The target was a DUF5655 domain-containing protein from a Lentisphaerota bacterium.

Target sequence: MTVSNWKMRYINGSARSHKTRAEQEEADFVAFIADVIRPAYSEIGRELSQKGRTVTIHETRAACAISVMSDKTLEITFRIMSLSMPTGTVPNIEVKMHERKGLKVQTRTFPLRGTSEERRTIADTQQEDIVECFFKHYNDAIENLK

Starting binder sequence: MIDEFIRDAFGLEDDERAEFLEQLAKNGRFQAIFEMENPDGTTTLIEISARIDPDDDDFTIKFKALN

The two are predicted to dock like this:
Amino acid sequence: MTVSNWKMRYINGSARSHKTRAEQEEADFVAFIADVIRPAYSEIGRELSQKGRTVTIHETRAACAISVMSDKTLEITFRIMSLSMPTGTVPNIEVKMHERKGLKVQTRTFPLRGTSEERRTIADTQQEDIVECFFKHYNDAIENLK
Amino acid sequence: MIDEFIRDAFGLEDDERAEFLEQLAKNGRFQAIFEMENPDGTTTLIEISARIDPDDDDFTIKFKALN
């Protein structure tokens, strides 16, 4: 067994005779992290590190966050989490940034795509959607620090 | 997929990736330095490190420019 599969097999190795909806949704989100979020964050990490930033990606079973630092200043933390809705699992983002230079960071929650009323599921979410959403918020974060 | 993530991030060949994964599994961490070309033709040295948190099913990758 390769190292690439050890977390996924552990997470997906559940009581298969009684798998609940919550367990199925957790497994679906873990796959979303692996197949969609990781490639998106890798692209962001490479691009911003070439521009002198330190980029850190933190992954757990239920969330994946990317944080960007410049000269020991946190510019942004962008965390994607699952939100269970009647229509399915939707990606929900938590954005941490300074709202103005000199102020402490504040955390706000946004849908990745769509509005609060018309959220798109993880099944409809592509790598490019994550990259676009990240840089939209990152541009705001940089502007706030000017 | 940690394997695919690292391949995408580092561009490693199959045998390099296998050694990376072996060291990550054995030591809980891996570190390598890559030379990346900037749009203006200059190069940037990027340190890429990965760590598995043994206490919490957590995984961390860090990208850091060295120059």
């Amino acid at each position: 067994m390769t190292v690439s599969n050890w977390k996924m097999r552990y997470i997906n190795g559940s009581a298969r005779s009684h798998k609940t909806r919550a367990e199925q949704e957790e497994a679906d989100f873990v796959a979303f992290i692996a197949d969609v979020i990781r490639p998106a964050y890798s692209e962001i990490g490479r691009e911003l590190s070439q521009k002198g930033r330190t980029v850190t990606i933190h992954e757990t079973r239920a969330a994946c966050a990317i944080s960007v630092m410049s000269d020991k200043t946190l510019e942004i933390t962008f965390r994607i989490m699952s939100l269970s809705m009647p229509t399915g699992t939707v990606p929900n983002i938590e954005v941490k940034m300074h709202e103005r230079k000199g102020l402490k960071v504040q955390t706000r929650t946004f849908p990745l795509r769509g509005t609060s009323e018309e959220r798109r599921t993880i099944a409809d979410t592509q790598q490019e959607d994550i990259v676009e959403c990240f840089f939209k918020h990152y541009n705001d974060a940089i502007e706030n620090l000017k | 997929m940690i394997d695919e993530f690292i391949r995408d991030a580092f561009g490693l060949e199959d045998d390099e990736r296998a050694e990376f994964l072996e060291q990550l599994a054995k030591n809980g961490r891996f570190q390598a330095i890559f030379e990346m070309e900037n749009p203006d033709g200059t190069t940037t040295l990027i340190e890429i490190s990965a760590r598995i948190d043994p206490d919490d099913d957590d995984f961390t990758i860090k990208f850091k420019a060295l120059n």

All structures and binding effects described here were computed, not measured.

The first candidate changed the binder's methionine 1 to serine, aspartate 8 to glutamine, phenylalanine 63 to methionine and alanine 65 to proline. Its predicted engagement with the target intensified. On the third strand, Pro65 settled against target Gly52 and Arg53, which alanine had only grazed. Met63 kept its backbone pairing with target Val55 and its packing on Gly45, but gave up side-chain contact with Val55 and Ile57. Ser1 and Gln8 lost backbone hydrogen bonds to target Arg38 and Arg46, respectively. No substitution could be credited alone, and all four entered the baseline.

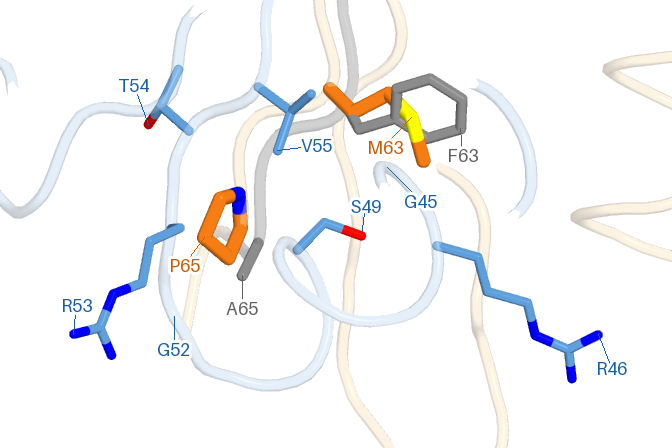
Phenylalanine 63 to methionine and alanine 65 to proline near target Gly45, Gly52, Arg53 and Val55, with old side chains gray, new ones orange and target residues blue. The close-ups each come from a single predicted structure, whose polar contacts are dashed; only those that persist from model to model count as bonds in the text.

Changing glutamate 4 to arginine, alanine 9 to phenylalanine and phenylalanine 59 to lysine was expected to strengthen the complex. On the first helix, Arg4 formed a salt bridge with target Asp35, which glutamate's charge did not suit, and Phe9 reached target Arg38 and Ile57. These gains plausibly outweighed placing the third strand's Lys59 near the like charge of target Arg38. All three were kept.

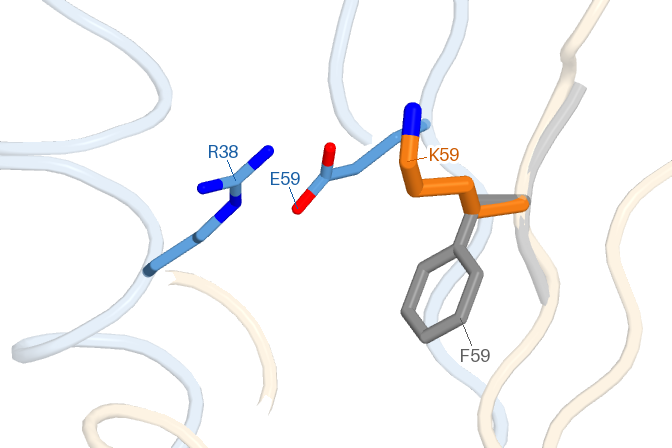
Phenylalanine 59 to lysine, with target Arg38 and Glu59.

Introducing phenylalanine 34 to valine and glutamate 37 to proline into the first strand raised predicted affinity. Position 34 had no steady target contact either way, and Pro37 preserved a backbone hydrogen bond to target Gln50. The contacts did not explain the gain. Both joined the baseline.

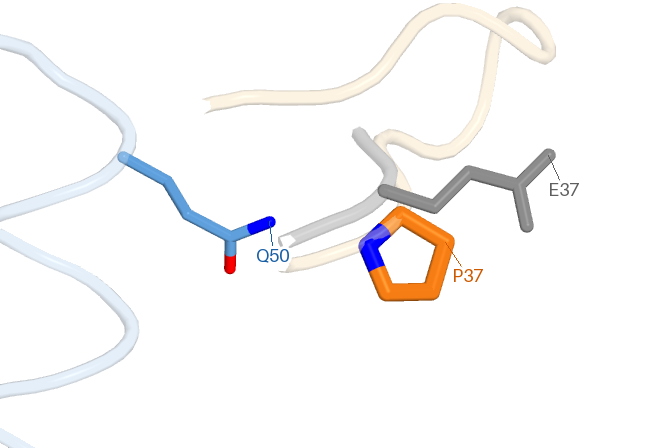
Glutamate 37 to proline, with target Gln50.

The next candidate combined phenylalanine 5 to leucine, phenylalanine 9 to tryptophan, phenylalanine 10 to tyrosine and lysine 59 to threonine, and modelled binding worsened. Trp9 hydrogen-bonded to target Ser42 but lost phenylalanine's packing on Arg38 and Ile57, suggesting that the larger ring fitted poorly. Leu5 still touched target Arg38, Tyr10 merely brushed Arg46, and Thr59 kept its backbone pairing with Glu59 but not its packing. The baseline stood.

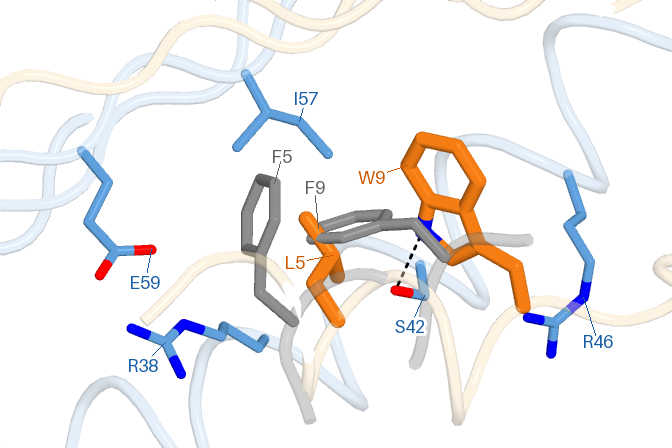
Phenylalanine 9 to tryptophan and phenylalanine 5 to leucine, with target Arg38, Ser42 and Ile57.

With asparagine 38 to phenylalanine and methionine 63 to serine, the binder was predicted to bind far worse, and no reliable pose emerged. In the baseline, the first strand's Asn38 hydrogen-bonded to target Gln50, while Met63 lay against target Gly45 and Arg46. Phenylalanine lacks a polar side chain and serine lacks methionine's reach, so either could have been responsible. Neither was kept.

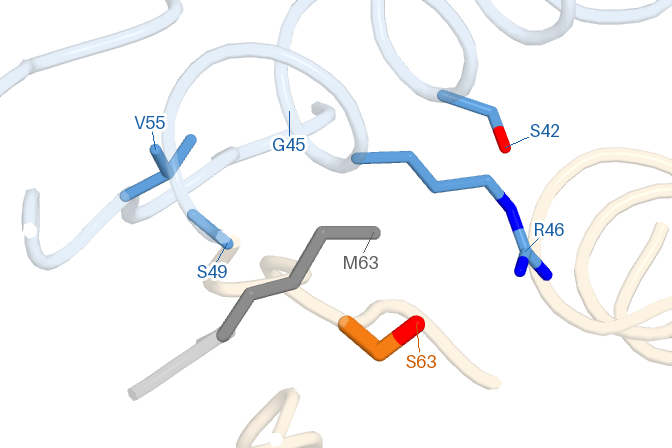
Methionine 63 to serine, overlaid on the baseline pose near target Gly45, Arg46 and Val55.

For asparagine 27 to aspartate, glutamate 35 to proline, glutamate 47 to arginine and aspartate 55 to glutamate, predicted engagement rose. These positions, spread over the second helix, the first two strands and a loop, made no steady target contact before or after. Any benefit was presumably indirect, and the set became part of the baseline.

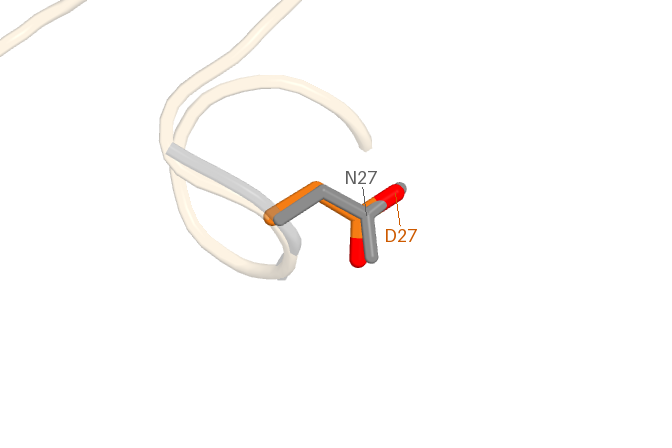
Asparagine 27 to aspartate, with no target residue close enough to draw.

Changing leucine 12 to valine, leucine 21 to alanine and isoleucine 46 to valine was expected to make the complex stronger. Only position 46, on the second strand, touched the target, and valine rested on target Ser49 as isoleucine had. The contacts offered no reason for the improvement. All three were carried forward.

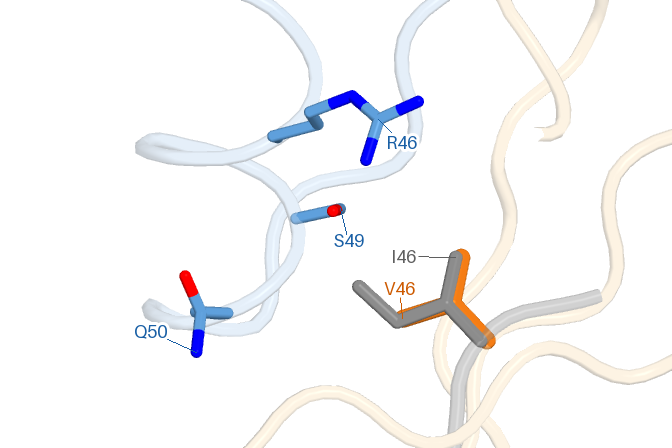
Isoleucine 46 to valine, with target Arg46, Ser49 and Gln50.

Introducing threonine 42 to serine and proline 65 to alanine sharply lowered predicted affinity. Ala65 lost proline's contact with target Gly52 and Arg53, and the pose shifted, separating binder Val46 from target Ser49 and breaking the hydrogen bond from binder Gln8 to target Arg38. Position 42 made no steady contact either way, so the lost proline, whose ring also restrains the backbone, was the likelier cause. Both were dropped.

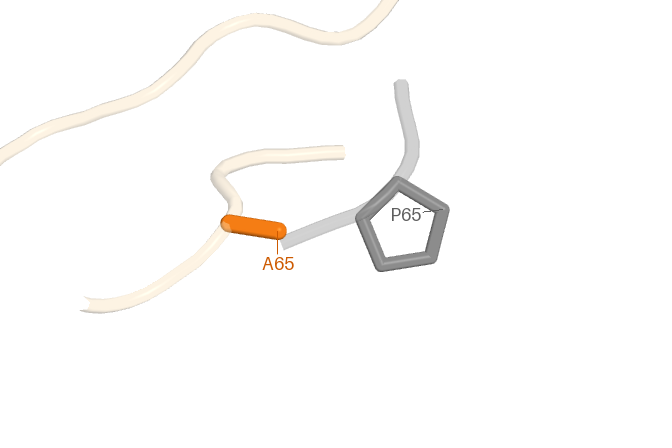
Proline 65 to alanine, with the baseline binder overlaid on the new pose and no target residue close enough to draw.

Next came arginine 4 to phenylalanine, phenylalanine 10 to methionine, isoleucine 61 to leucine and lysine 64 to glutamate, and computed binding worsened greatly. Phe4 leaned on target Arg38 but could not replace the salt bridge to Asp35, and binder Gln8 lost its hydrogen bonds to target Ala34 and Arg38. Leu61 and Glu64 still met target Ile57 and Thr54, respectively. The damage seemed centred on the first helix, and the baseline was retained.

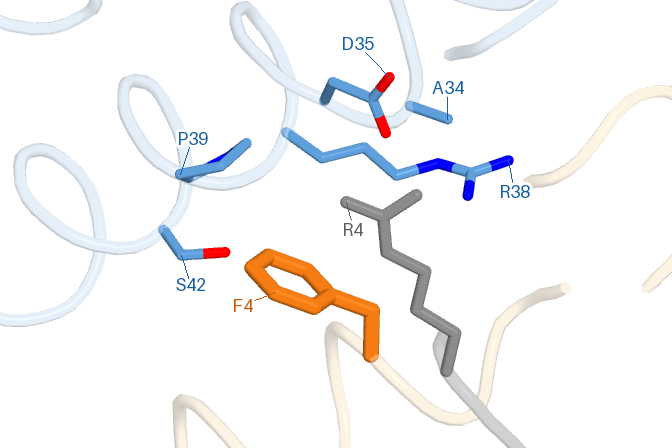
Arginine 4 to phenylalanine, with target Ala34, Asp35 and Arg38.

A candidate carrying phenylalanine 5 to methionine, phenylalanine 10 to methionine, isoleucine 61 to alanine and lysine 64 to arginine was predicted to bind much worse. It had no dependable pose to inspect. Binder Phe5 had packed on target Arg38, Ile61 had paired with target Ile57, and Lys64 had touched target Thr54. Removing two aromatic rings and a branched side chain may have loosened the binder's own packing too. None was adopted.

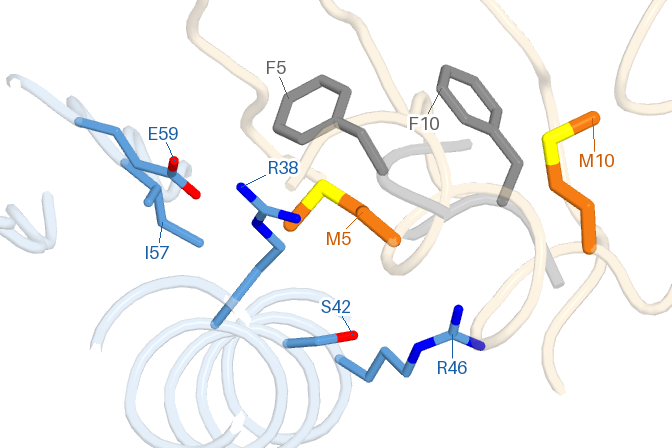
Phenylalanine 10 to methionine and phenylalanine 5 to methionine, overlaid on the baseline pose near target Arg38, Arg46 and Ile57.

With glutamate 13 to serine and proline 65 to alanine, predicted engagement faded drastically, and the binder could not be placed with confidence. Its loop residue Glu13 had made no steady target contact, which again pointed to Pro65 and its seat on target Gly52 and Arg53. The baseline did not change.

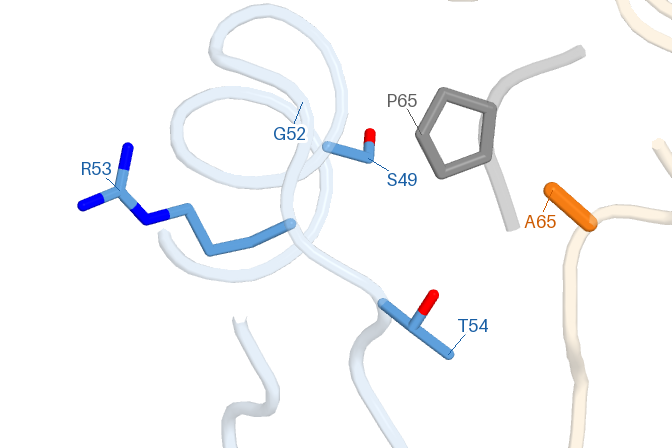
Proline 65 to alanine, overlaid on the baseline pose near target Gly52 and Arg53.

Changing glycine 11 to aspartate, valine 46 to tyrosine, aspartate 58 to asparagine and lysine 59 to arginine was expected to leave the complex about as strong. Tyr46 added a hydrogen bond to the backbone of target Gln50. Arg59 gained a backbone hydrogen bond to target His58 but remained near the positive Arg38, and Asn58 stayed on target Thr60. Meanwhile, binder Met36 lost its packing on target Gln50 and binder Arg4 its packing on target Asp35. Gains and losses may have cancelled, and the baseline stayed.

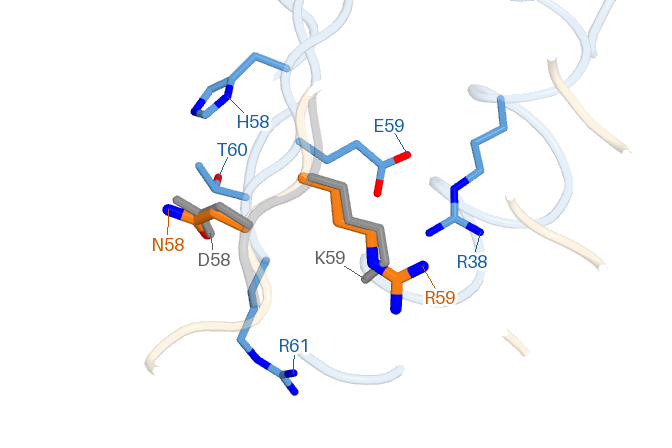
Lysine 59 to arginine and aspartate 58 to asparagine, with target Arg38, His58, Glu59 and Thr60.

Introducing arginine 17 to threonine in the second helix and leucine 45 to asparagine in the second strand increased predicted affinity. Neither position touched the target steadily, but binder Asp58 now packed on target His58 and binder Pro65 on target Ser49. The third strand may have seated more closely, by a route the contacts did not reveal. This became the baseline.

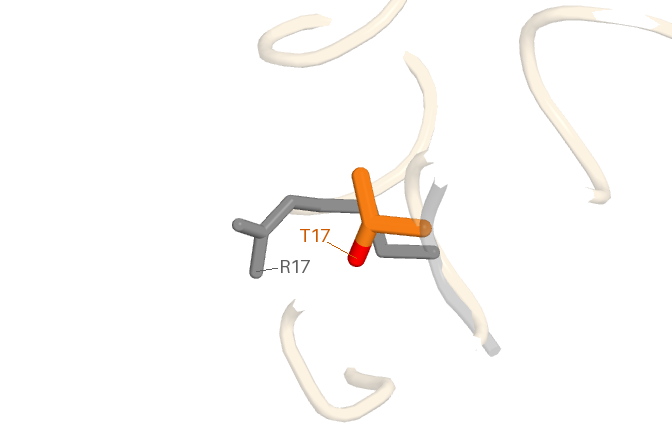
Arginine 17 to threonine, with no target residue close enough to draw.

The following candidate combined glutamine 8 to glutamate, phenylalanine 9 to tyrosine, valine 34 to proline and lysine 59 to proline, and modelled binding deteriorated severely, leaving no trustworthy pose. Glutamate lacks the side-chain donor with which Gln8 could bond to the backbone of target Ala34, and tyrosine added a hydroxyl to a ring that had lain on target Ile57. Proline has no backbone NH, which could have disrupted the first strand or position 59's pairing with target Glu59. These causes could not be separated, and all four were discarded.

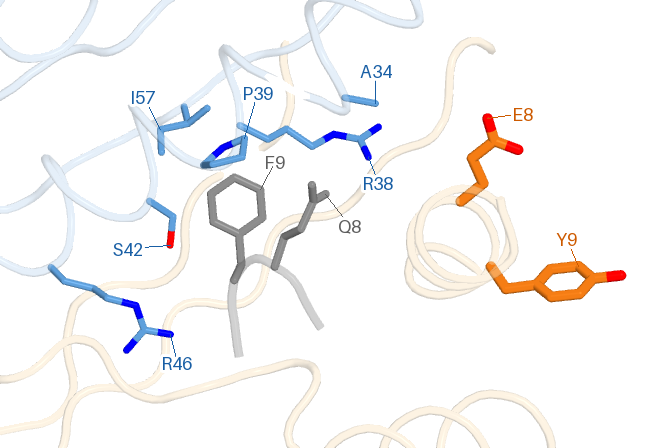
Phenylalanine 9 to tyrosine and glutamine 8 to glutamate, overlaid on the baseline pose near target Ala34, Arg38, Ser42 and Ile57.

With threonine 44 to valine, lysine 59 to arginine and lysine 62 to isoleucine, the binder probably bound far worse. Val44 still met target Gln50, though without a hydroxyl, and position 62 traded target Thr54 for Thr56. Arg59 lost lysine's packing on target Glu59, but had already appeared in a neutral candidate. The two hydrophobic replacements may have suited this polar surface poorly, although such modest contact changes did not explain so large a drop. The baseline was kept.

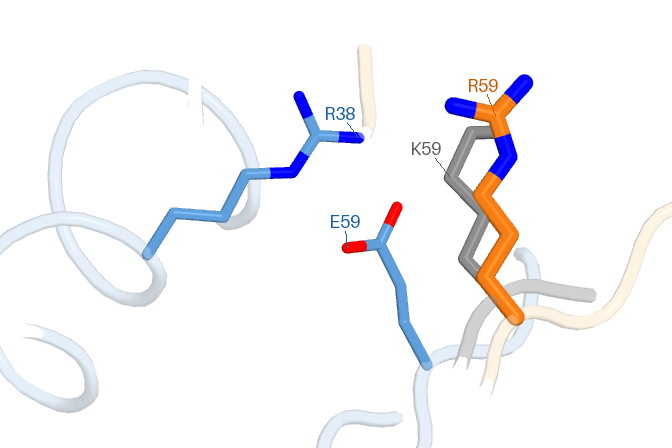
Lysine 59 to arginine, with target Arg38 and Glu59.

For isoleucine 6 to valine and aspartate 58 to glutamate, predicted engagement remained roughly steady. The longer Glu58 hydrogen-bonded to target His58 where aspartate had packed, and binder Asp57 gained a salt bridge with target Arg61. Val6 stayed off the interface. Extra polar bonds at this end of the strand apparently added little, and neither substitution was taken up.

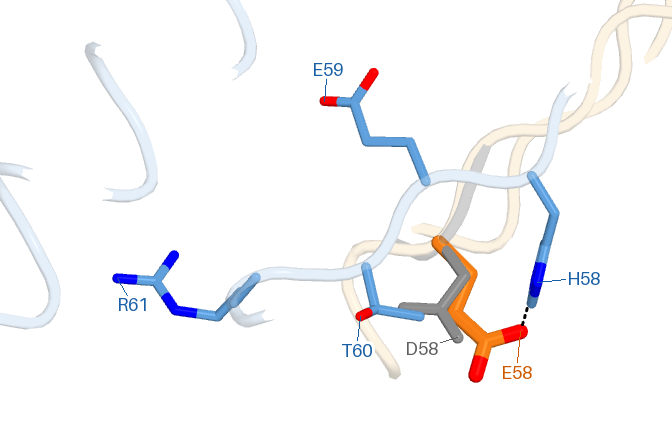
Aspartate 58 to glutamate, with target His58, Thr60 and Arg61.

Changing arginine 4 to proline and aspartate 58 to asparagine was expected to weaken the complex. Pro4 lost arginine's hold on target Ala34 and Asp35, and binder Gln8 exchanged its hydrogen bonds to target Ala34 and Arg38 for contact with Pro39 and Ser42. Asn58 slipped off target His58, but had been tolerated before, making position 4 the stronger suspect. The baseline stood.

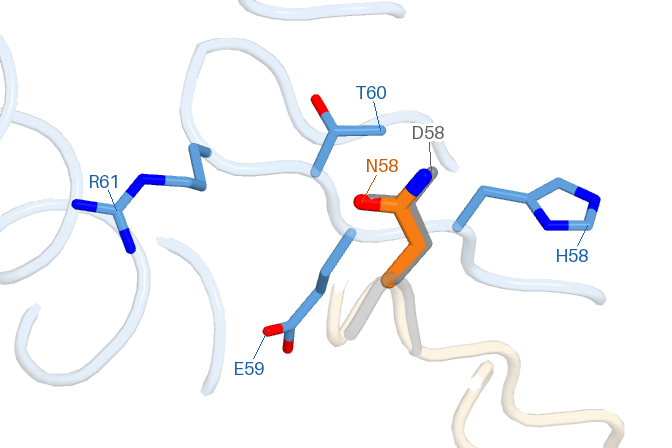
Aspartate 58 to asparagine, with target His58 and Thr60.

Introducing methionine 36 to isoleucine, arginine 51 to tyrosine and proline 65 to alanine cut predicted affinity steeply, with no credible pose. The first strand's Met36 had spanned target Arg46 and Gln50, which a shorter, branched side chain might not manage, while binder Arg51 had no steady contact. Every candidate that restored Ala65 fared much worse, although it was never tested alone. None of the three was kept.

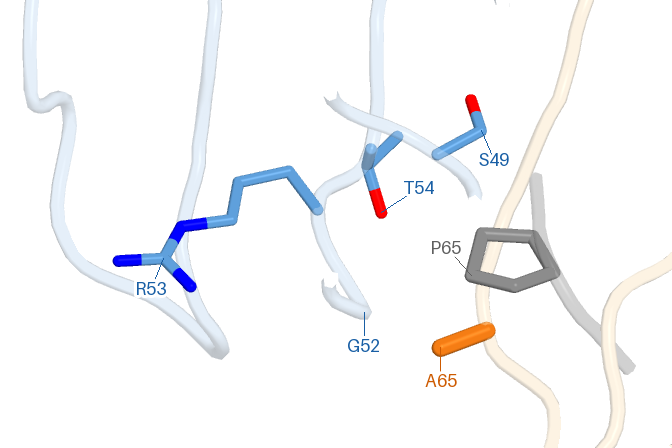
Proline 65 to alanine, with target Ser49, Gly52 and Arg53.

Another candidate paired valine 46 to isoleucine with methionine 63 to isoleucine, and computed binding fell markedly. Ile46 only skimmed target Ser49, and binder Asn38 lost its hydrogen bond to target Gln50. Ile63 retained its contacts with target Gly45 and Val55. Since Ile46 had served in earlier baselines, branching near the backbone at position 63 may have been the larger problem, though the contacts did not show it. Both were rejected.

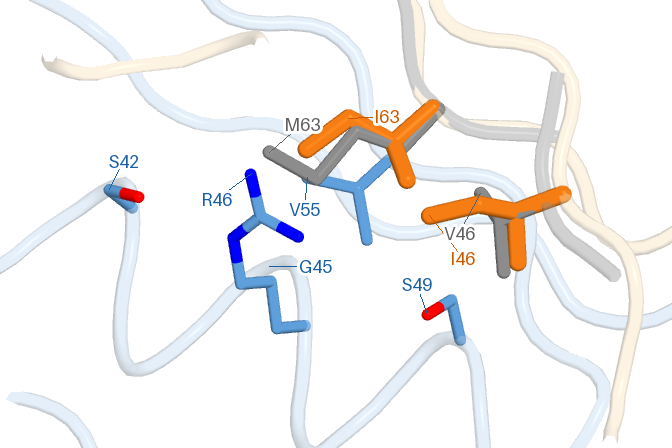
Methionine 63 to isoleucine and valine 46 to isoleucine, with target Gly45, Ser49 and Val55.

The best design was the baseline completed by arginine 17 to threonine and leucine 45 to asparagine. It had a confidently modelled interface and was predicted to bind far better than the starting binder.

Final binder sequence: SIDRFIRQFFGVEDDETAEFAEQLAKDGRFQAIVPMPNPDGTTTNVRISARIDPEDDDKTIKMKPLN

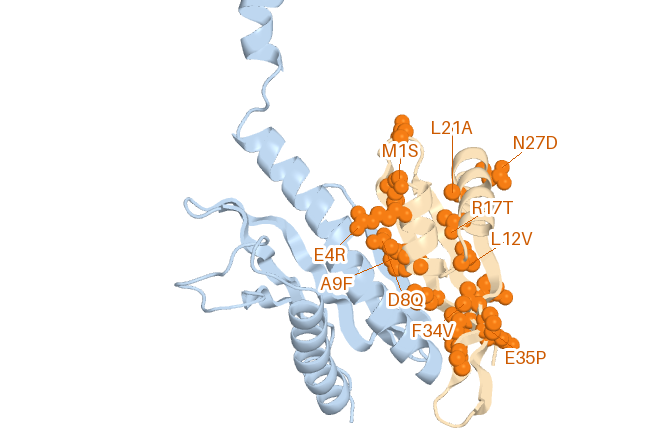
The final complex, with the target pale blue, the binder pale orange and side chains that differ from the start as orange spheres.

The predictions favored a binder that paired with a target strand while covering the neighbouring helix. Binder positions 59, 61 and 63 supplied backbone hydrogen bonds to target Glu59, Ile57 and Val55, with a long, flexible methionine at 63 lying over Gly45 and proline at 65 against Ser49, Gly52 and Arg53. On the binder's first helix, they favored a positive side chain at 4 for target Asp35, glutamine at 8 for target Ala34 and Arg38, and phenylalanines at 5 and 9 against target Arg38, the latter also reaching Ser42 and Ile57. Binder Met36, Pro37, Asn38 and Thr44 surrounded target Gln50 with packing and hydrogen bonds, and a small Val46 sufficed against target Ser49.

Substitutions to avoid, with the caution that each was tested in company, included alanine at 65, uncharged residues at 4, larger or more polar rings at 9, serine or isoleucine at 63, and proline within the paired stretch of the third strand. Added hydrogen bonds around position 58 brought no clear predicted benefit, whereas substitutions away from the interface accompanied several of the gains.